Antibody Fv design against a Bacillales acylphosphatase

The target was an acylphosphatase from Bacillales, with the sequence: MIHQHLVVHGKVQGVGFRAYTARQAANLNIRGWVRNHPEGTVEINAAGSAEAMEAFVRAVKKGPPGSRVDLVEITSLDVPLTDQTFTIRR

Starting Fv, with heavy (HC) and light (LC) chains each numbered sequentially: VH: EVKLVESGGGLVKPGGSLKLSCAASGFKIRFVLISWVRQTPEKRLEWVVSIHPLGETYYLDSVKGRFTVSRDNARNILYLQMTSLRSEDTAMYFCARLTRILIPDTSTHDVWGAGTSVTVSS VL: DVLMTQTPLSLPVSLGDQASISCRSSQTLPLSEGLNLLDWFLQKPGQSPKLLIYKASNRASGVPDRFSGSGSGTDFTLKISRVEAEDLGVYYCFQNLKKPYTFGGGTKLEIK

Backbone model:
């Protein structure tokens, strides 16, 4: 089980990024949340199997149609993620 | 343009206190794992404490309960409150953004300040 | 705790020599995408440490290709193919798999 925090930079707000992320998480059995940050980034807290998290990160780097992902910053956490589902937060 | 600047070091007696500061520019400390690393007079490097973007803190056992890391995300400043100082805490204290995981890879993997000296002696 | 053991502690060289520095961890350090587990730093005299190699074998930006890292599991090596004066200083390996994150004891590269 891998638990990571992602910060996504680029043209990533107002392009359906959170909905796209939630769909990818559902398909890959990823738990956590996604939200927009007031500074224009998308912030993700996510946990899943090592293989699922690799696929999830690839999907995040690609982004939905209409987005441009310039950089993804990743920081791992040691503690278990307690969320039971993947949710969109405001 | 990316840099870290430490301050607040000095000479204190055992049992004393100091508060170190680290001003960051060129990036937001809110989004990164940021750490204090110290170098002893014997030139050993020791990781001391990190604060995660989500606020979780991780301490070296020998400083736990005596040192407290905190940050002011609005001012982009990392702090280290040190109490009950001991002679073995004598070191150069660095603020560091240690190796980042970036996709795609970039030239901004690590950032270290120049350090601030802490001497604990009677 | 993960103990990082470096050898040698001091490595005297002539300019132009090949240098090799070993780092051994007390636990396996897996190499995976999205994890950053084993790094090498150089600290030149009077300076802060600076990243040379990350994830055992990847050169940081601006690091000359005469530096190479290799290894897996518990055994890791840093090589310098032709030592130059700017390469002198203390080399540290570093693991960030498990807290406490730990550095090796350092290897001082110095002129004979």
């Amino acid at each position: 089980m891998i638990h990571q925090h992602l910060v996504v930079h680029g043209k990533v707000q107002g392009v359906g990024f959170r909905a796209y992320t939630a769909r990818q998480a559902a398909n890959l059995n990823i738990r956590g949340w996604v939200r927009n940050h007031p500074e224009g980034t998308v912030e993700i807290n996510a946990a899943g199997s090592a293989e699922a998290m690799e696929a999830f990160v690839r999907a995040v780097k690609k982004g939905p149609p209409g987005s441009r992902v310039d950089l993804v910053e990743i920081t791992s956490l040691d503690v278990p993620l307690t969320d039971q589902t993947f949710t969109i937060r405001r | 343009e990316v840099k870290l600047v430490e301050s607040g070091g000095g000479l204190v007696k055992p049992g004393g206190s100091l508060k170190l500061s680290c001003a960051a520019s060129g990036f937001k400390i809110r989004f990164v794992l940021i750490s204090w690393v110290r170098q002893t007079p014997e030139k050993r490097l020791e990781w001391v404490v990190s604060i995660h973007p989500l606020g979780e803190t991780y301490y070296l056992d020998s400083v736990k309960g005596r040192f407290t890391v905190s940050r002011d995300n609005a001012r982009n400043i990392l702090y280290l409150q040190m109490t009950s100082l001991r002679s073995e805490d004598t070191a150069m204290y660095f603020c560091a953004r240690l190796t980042r995981i970036l996709i795609p890879d970039t030239s901004t993997h690590d950032v270290w300040g120049a350090g601030t000296s802490v001497t604990v002696s009677s | 705790d993960v103990l990082m053991t470096q050898t040698p502690l001091s490595l005297p060289v002539s300019l132009g020599d090949q240098a090799s520095i070993s780092c051994r961890s007390s636990q396996t350090l897996p190499l995976s995408e999205g994890l950053n587990l084993l790094d090498w730093f150089l600290q030149k005299p009077g300076q802060s440490p600076k990243l040379l190699i990350y994830k055992a074998s990847n050169r940081a930006s601006g690091v000359p290709d005469r530096f190479s890292g290799s290894g897996s599991g518990t055994d890791f090596t840093l090589k310098i193919s032709r030592v130059e004066a700017e390469d002198l200083g203390v080399y540290y390996c570093f693991q960030n798999l498990k807290k406490p994150y730990t550095f090796g004891g350092g290897t001082k590269l110095e002129i004979k």

All structures and outcomes here were predicted by computer, and none was tested by experiment.

1. With the starting Fv as the template, the first candidate combined HC p.Pro53Thr in CDR-H2 and HC p.Ile103Phe in CDR-H3. Pro53 had rested against target His5 and Thr75, while Ile103 had met target Lys61 and Ile74 and shared a backbone hydrogen bond with Val72. The candidate underperformed badly in silico and could not be placed reliably on the target. Losing the rigid proline or crowding the site with an aromatic ring may have been responsible.

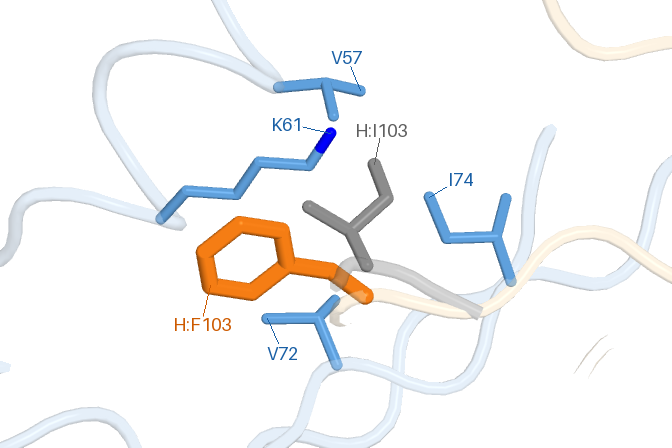
HC p.Ile103Phe near target Val57, Lys61, Val72 and Ile74, with the old side chain in gray, the new one in orange and target residues in blue. Throughout, dashed lines are the polar contacts of just the one model drawn; only those that persist from model to model count as bonds in the text.

2. HC p.Arg30Ile in CDR-H1 was joined by HC p.Pro53Val, p.Leu54Tyr and p.Tyr58Arg in CDR-H2. Arg30 had hydrogen-bonded to target His37 and formed a salt bridge with Glu43, close to the like-charged Arg35. Pro53 had touched target His5 and Thr75, Leu54 had nestled among His5, Trp33, Asn45 and Leu77, and Tyr58 had grazed Leu77 and Asp78. These mutations were expected to reduce affinity. The binding mode was uncertain, perhaps because a charge pair and a nonpolar patch were disturbed together.

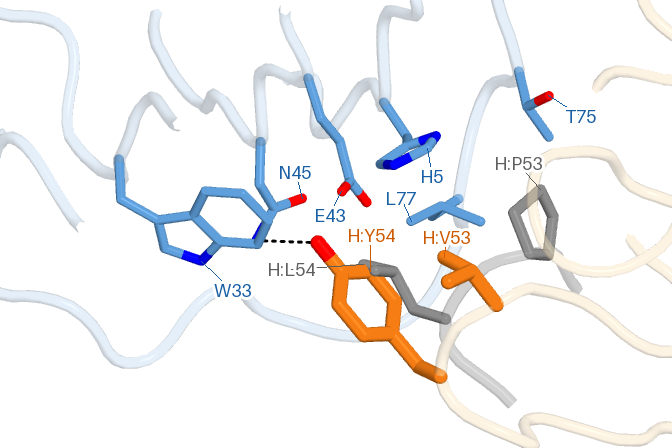
HC p.Leu54Tyr and p.Pro53Val near target His5, Trp33, Glu43, Asn45, Thr75 and Leu77.

3. This candidate carried HC p.Arg100Val, p.Ile103Thr and p.Ser107Pro in CDR-H3, plus LC p.Glu33Phe in CDR-L1. Arg100 had paired with target Glu73, and Ile103 had lain against Lys61 and Ile74. HC Ser107 had lacked a stable partner, and LC Glu33 had only brushed target Glu54. The prediction put the candidate far behind, with no dependable placement. Threonine or proline might have distorted CDR-H3, but no contacts were available to settle the cause.

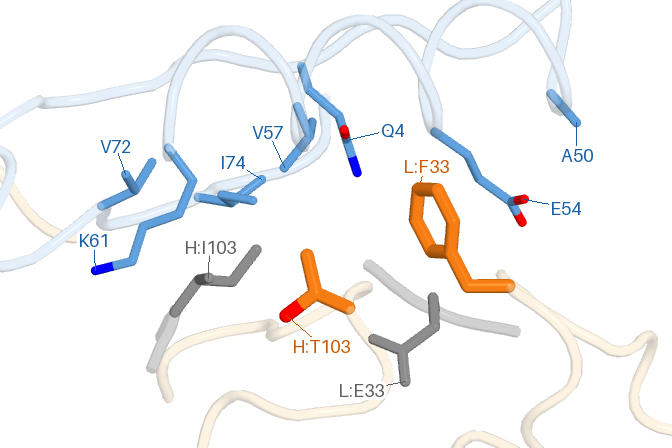
HC p.Ile103Thr and LC p.Glu33Phe, overlaid on the template's pose, near target Gln4, Ala50, Glu54, Val57, Lys61, Val72 and Ile74.

4. HC p.Pro53Leu was paired with HC p.Ile101Phe. Pro53 had touched target His5 and Thr75, and Ile101 in CDR-H3 had met target Ile74 through both packing and a backbone hydrogen bond. The pair was predicted to be strongly deleterious and left the complex poorly defined. Both replacements were bulkier and may have fitted badly against the target's strands.

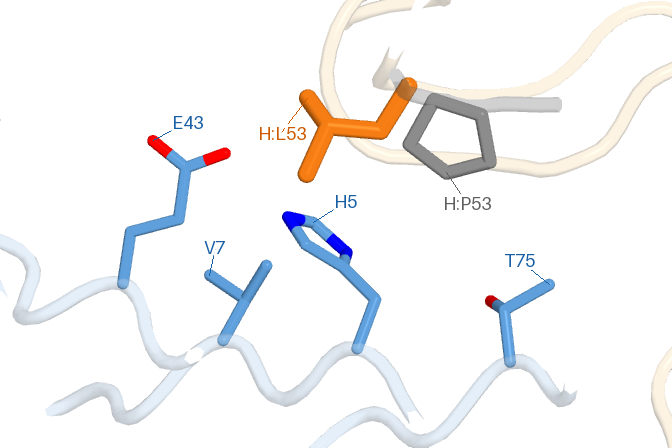
HC p.Pro53Leu, overlaid on the template's pose, near target His5, Val7, Glu43 and Thr75.

5. HC p.Pro53Leu appeared again, with HC p.Pro104Leu, HC p.Thr106Asp and LC p.Gly34His. Pro53 had sat on target His5 and Thr75, and Pro104 on Leu71, while Thr106 had made no lasting contact. The backbone of LC Gly34 in CDR-L1 had hydrogen-bonded to target Gln4. In silico, this candidate underperformed by a wide margin and found no convincing position. Prolines and glycines strongly influence loop shape, so replacing them plausibly altered the contacting loops.

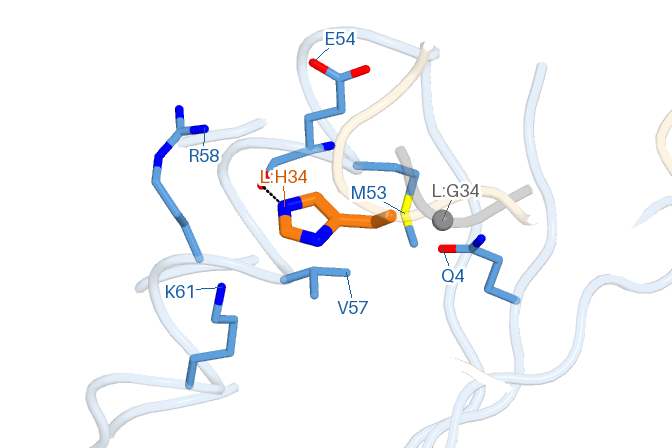
LC p.Gly34His near target Gln4, Met53, Glu54, Val57, Arg58 and Lys61.

6. HC p.Phe31His and p.Leu33Glu both lay in CDR-H1. Phe31 had leaned on target Val7 and His37, and Leu33 on Thr75. The candidate came out ahead in the prediction and became the template. His31 kept the Val7 contact and hydrogen-bonded to target Glu39 and Glu73, whereas Glu33 only skimmed Thr75. HC Val32 gained contact with target Glu73, and HC His52 left target His5. A ring able to donate hydrogen bonds probably suited this acidic area, although neither mutation was tried alone.

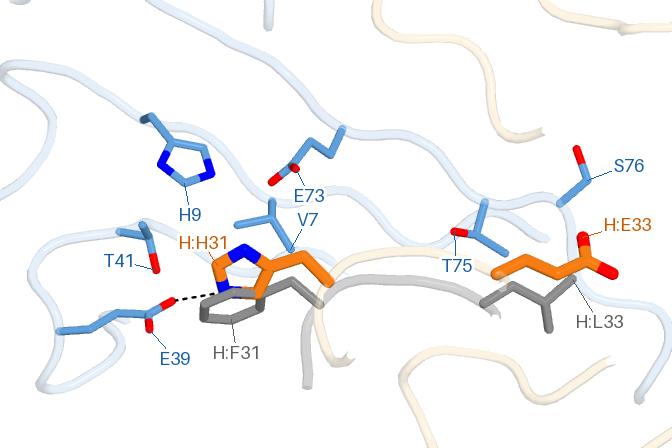
HC p.Phe31His and p.Leu33Glu near target Val7, His9, Glu39, Thr41, Glu73, Thr75 and Ser76.

7. HC p.Arg100Val, p.Ile103Ser and p.Asp110Gly were combined with LC p.Glu33Phe. In the current template, Arg100 had merely grazed target Ile74. Ile103 had touched target Lys61, Val69, Asp70 and Leu71, with its backbone bonded to Val72. Asp110 had lacked a steady contact, and LC Glu33 had lain against target Glu54. The set was expected to enhance affinity and was carried forward. Val100 packed against target Glu73, Ser103 hydrogen-bonded to Lys61 while keeping the backbone bond, and Gly110 stayed free. LC Phe33 covered target Glu54 and Val57, plausibly replacing charge repulsion with packing on the helix. A backbone bond from HC Leu102 to target Val72 was lost, while one from HC Ile101 to Ile74 returned. Candidate 3 had also contained Val100 and Phe33, so their value apparently depended on the rest of the design.

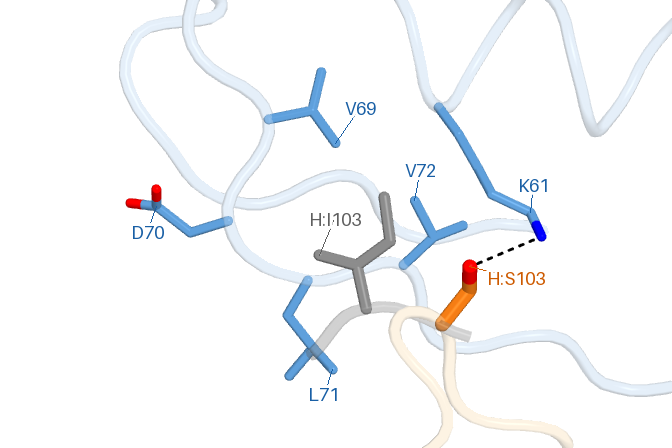
HC p.Ile103Ser near target Lys61, Val69, Asp70, Leu71 and Val72.

8. HC p.Tyr58Arg came with LC p.Ser32Gly in CDR-L1. Tyr58 had rested on target Asp78, and Ser32 had made no consistent contact. The candidate fell far behind in the prediction. Arg58 formed a salt bridge with Asp78, but HC Arg30, Val100 and Ile101 lost their links to target Glu43, Glu73 and Ile74, respectively. The new charge pair seemingly did not compensate for this wider shift, to which a more flexible CDR-L1 may have contributed.

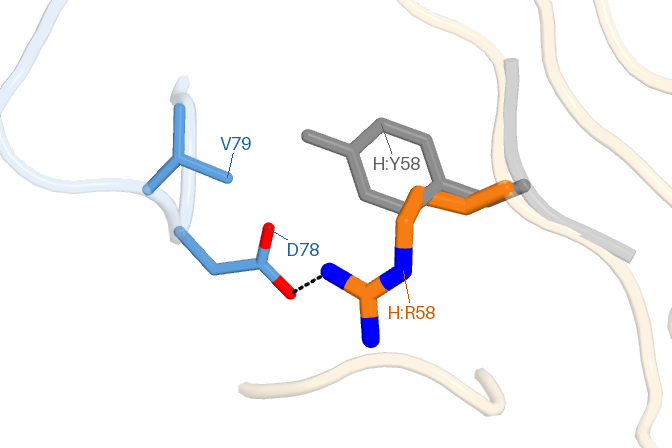
HC p.Tyr58Arg near target Asp78 and Val79.

9. The next mutations were HC p.Leu54Ser and p.Ser103Thr. Leu54 had packed against target His5, Trp33 and Leu77, and Ser103 had hydrogen-bonded to Lys61 and, through its backbone, Val72. A large reduction in affinity was expected, and no reliable complex emerged. Serine was probably too small and polar for the leucine's site. Thr103 had also featured in candidate 3, so it too was suspect.

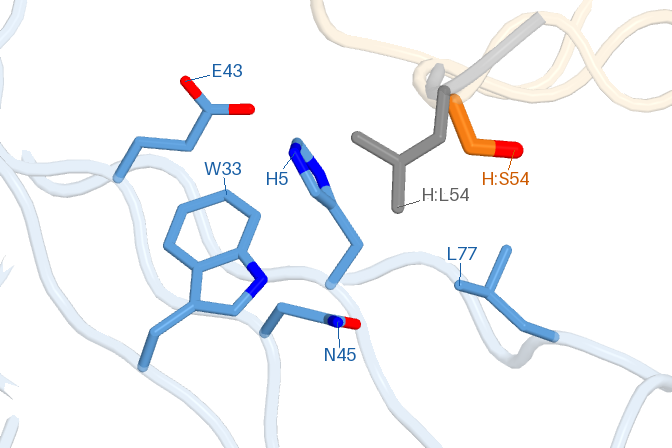
HC p.Leu54Ser, overlaid on the template's pose, near target His5, Trp33, Glu43, Asn45 and Leu77.

10. HC p.Leu102Ile in CDR-H3 accompanied LC p.Leu35Lys and p.Leu37Ser in CDR-L1. Leu102 had touched target Leu71 and Glu73, Leu35 had brushed Ser76, and Leu37 had made no stable contact. This candidate outperformed the template in silico and replaced it. Ile102 retained Leu71, and Ser37 remained without a partner. Lys35 lay along target Ser76 and formed a salt bridge with Asp78, a likely contribution given that loop's negative charge. LC Phe33 also reached target Met53, while HC Arg30 moved away from both Glu43 and the like-charged Arg35.

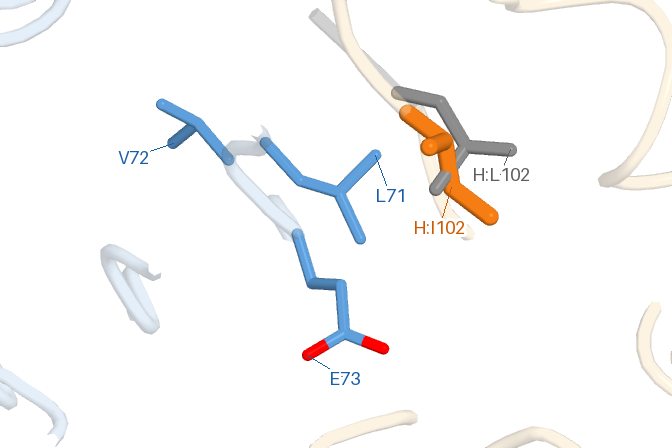
HC p.Leu102Ile near target Leu71, Val72 and Glu73.

11. HC p.Arg30Gln was tried with HC p.Val100Ile. Arg30 had by now formed a salt bridge with target Glu39 alongside its hydrogen bond to His37, and Val100 had packed against Glu73. The combination was predicted to be deleterious. Gln30 only grazed Glu39, Ile100 only grazed Ile74, and HC His31 lost its bond to Glu39. Removing the positive charge probably loosened CDR-H1, though the larger isoleucine may also have mattered.

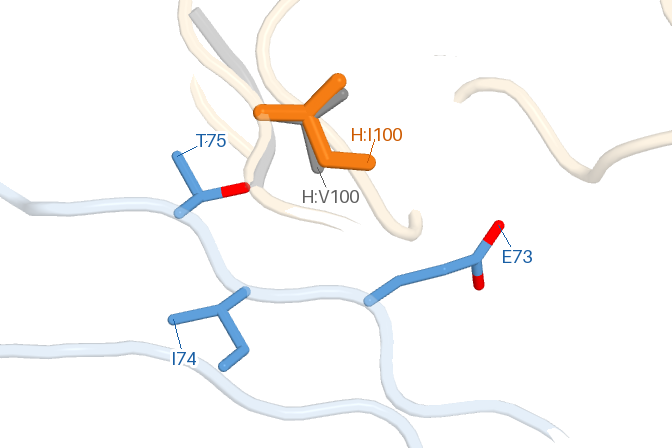
HC p.Val100Ile near target Glu73, Ile74 and Thr75.

12. This candidate carried HC p.Leu54Ile and p.Pro104Tyr. Leu54 had sat among target His5, Trp33 and Leu77, and Pro104 against Leu71. It underperformed severely in silico. Ile54 made only glancing contact with His5 and Leu77, Tyr104 left Leu71 and brushed Lys61, and HC Tyr58 came off target Asp78. Isoleucine branches closer to the backbone than leucine, so shape seemed to matter as well as hydrophobicity.

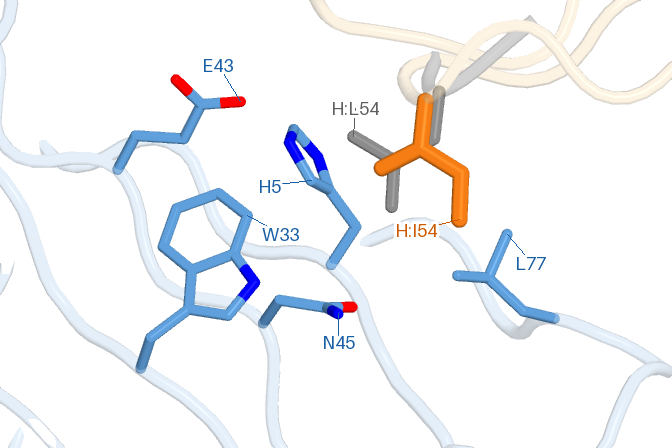
HC p.Leu54Ile near target His5, Trp33, Glu43, Asn45 and Leu77.

13. HC p.Phe27Tyr, p.Lys28Ala and p.Glu33Gly changed CDR-H1 residues that had only lightly touched target Glu73, Glu39 and Thr75, respectively. The prediction placed the candidate far behind. Tyr27 and Gly33 kept those faint contacts, and Ala28 had none. HC Tyr58 and Ser103 lost their packing against target Asp78 and Lys61, while LC Lys35 gained Ile2. The local contacts did not explain so large an effect.

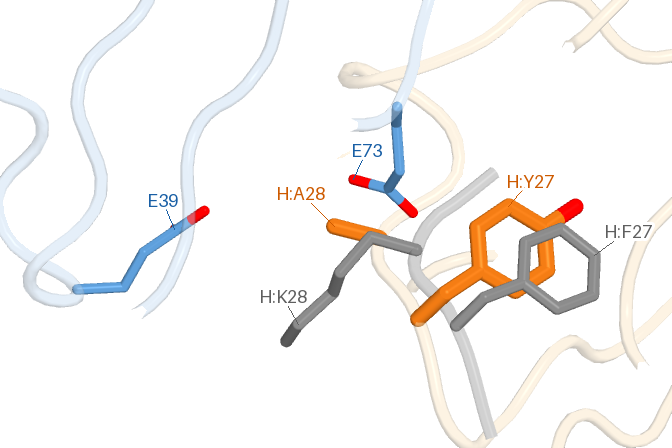
HC p.Phe27Tyr and p.Lys28Ala near target Glu39 and Glu73.

14. HC p.Arg30Tyr, p.Val32Thr and p.Tyr58Ser were introduced together. Arg30 had engaged target His37 and Glu39, Val32 had touched Glu73, and Tyr58 had covered Asp78. They were expected to reduce affinity. Tyr30 lay against His37 and hydrogen-bonded to Glu39, Thr32 kept Glu73, and Ser58 lost contact. A new salt bridge from HC Arg97 to target Glu73 apparently did not offset the missing charge at position 30 and ring at position 58.

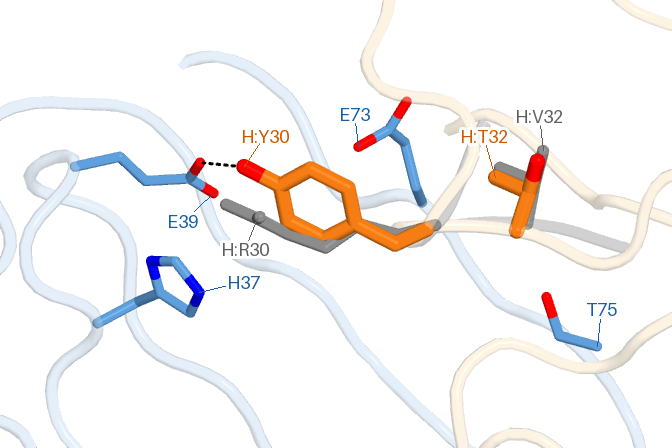
HC p.Arg30Tyr and p.Val32Thr near target His37, Glu39, Glu73 and Thr75.

15. HC p.Phe27Tyr and p.Ile101Ala were combined with LC p.Phe33Asn. Phe27 had brushed target Glu73, Ile101 had shared a backbone bond with Ile74, and LC Phe33 had spread over Gln4, Met53, Glu54 and Val57. These mutations were predicted to be highly deleterious. Tyr27 still brushed Glu73, Ala101 lost the backbone bond, and Asn33 only skimmed target Ile2. HC Ser103 and Pro104 also lost their hold on target Lys61, Val72 and Leu71. The smaller side chains likely weakened both the strand pairing and the helix contact.

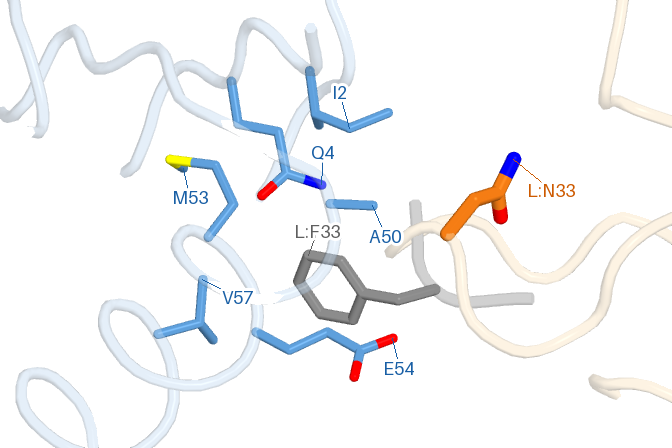
LC p.Phe33Asn near target Ile2, Gln4, Ala50, Met53, Glu54 and Val57.

16. HC p.Leu54Val was paired with LC p.Phe33Trp. Leu54 had packed against target His5, Trp33 and Leu77, and Phe33 against Gln4, Met53, Glu54 and Val57. The candidate came out far behind in the prediction. LC Trp33 preserved the phenylalanine's contacts, whereas Val54 only grazed target His5, Asn45 and Leu77. Valine's shorter reach was the likelier cause, though a cost from tryptophan could not be excluded.

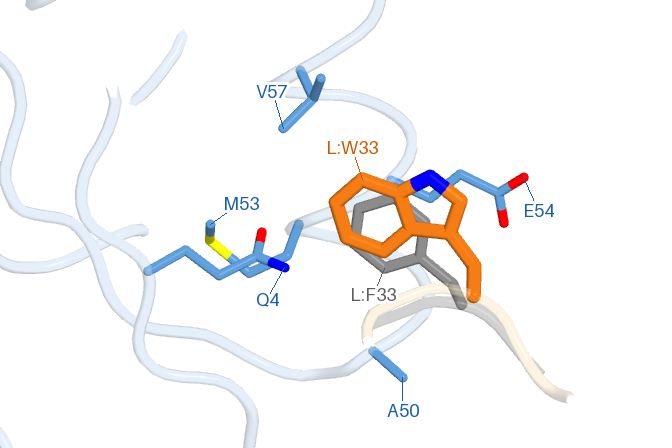
LC p.Phe33Trp near target Gln4, Ala50, Met53, Glu54 and Val57.

Candidate 10 was the best design overall, with a confidently modelled interface, and it far outperformed the starting Fv in silico. It carried HC p.Phe31His, p.Leu33Glu, p.Arg100Val, p.Leu102Ile, p.Ile103Ser and p.Asp110Gly, together with LC p.Glu33Phe, p.Leu35Lys and p.Leu37Ser.

Final sequence: VH: EVKLVESGGGLVKPGGSLKLSCAASGFKIRHVEISWVRQTPEKRLEWVVSIHPLGETYYLDSVKGRFTVSRDNARNILYLQMTSLRSEDTAMYFCARLTVIISPDTSTHGVWGAGTSVTVSS VL: DVLMTQTPLSLPVSLGDQASISCRSSQTLPLSFGKNSLDWFLQKPGQSPKLLIYKASNRASGVPDRFSGSGSGTDFTLKISRVEAEDLGVYYCFQNLKKPYTFGGGTKLEIK

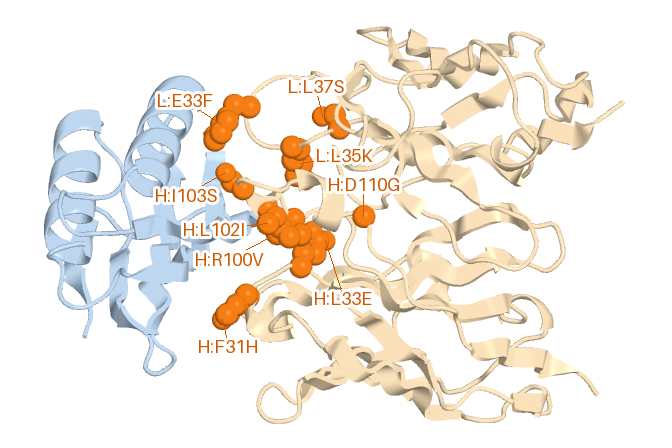
The whole final complex, with the target in pale blue, the binder in pale orange and side chains that differ from the start as orange spheres.

For this target, the predictions favored a CDR-H3 that paired its backbone with target Val72 and Ile74, using HC Ile101 and a small, polar Ser103, while Ile102 and Pro104 covered target Leu71. They favored HC Pro53 and Leu54 on the patch around target His5, Trp33, Thr75 and Leu77, and an aromatic LC Phe33 on the helix bearing Met53, Glu54 and Val57. Acidic sites were best met by positive charges or hydrogen-bond donors: HC Arg30 and His31 at target Glu39, His31 also at Glu73, and LC Lys35 and Lys99 at Asp78, beside the ring of HC Tyr58.

The predictions argued against replacing HC Pro53, Leu54, Arg30 or Tyr58, against threonine or phenylalanine at HC position 103, and against gaining a salt bridge at the expense of the strand pairing. Because every candidate carried several mutations, these preferences remained inferences from combinations.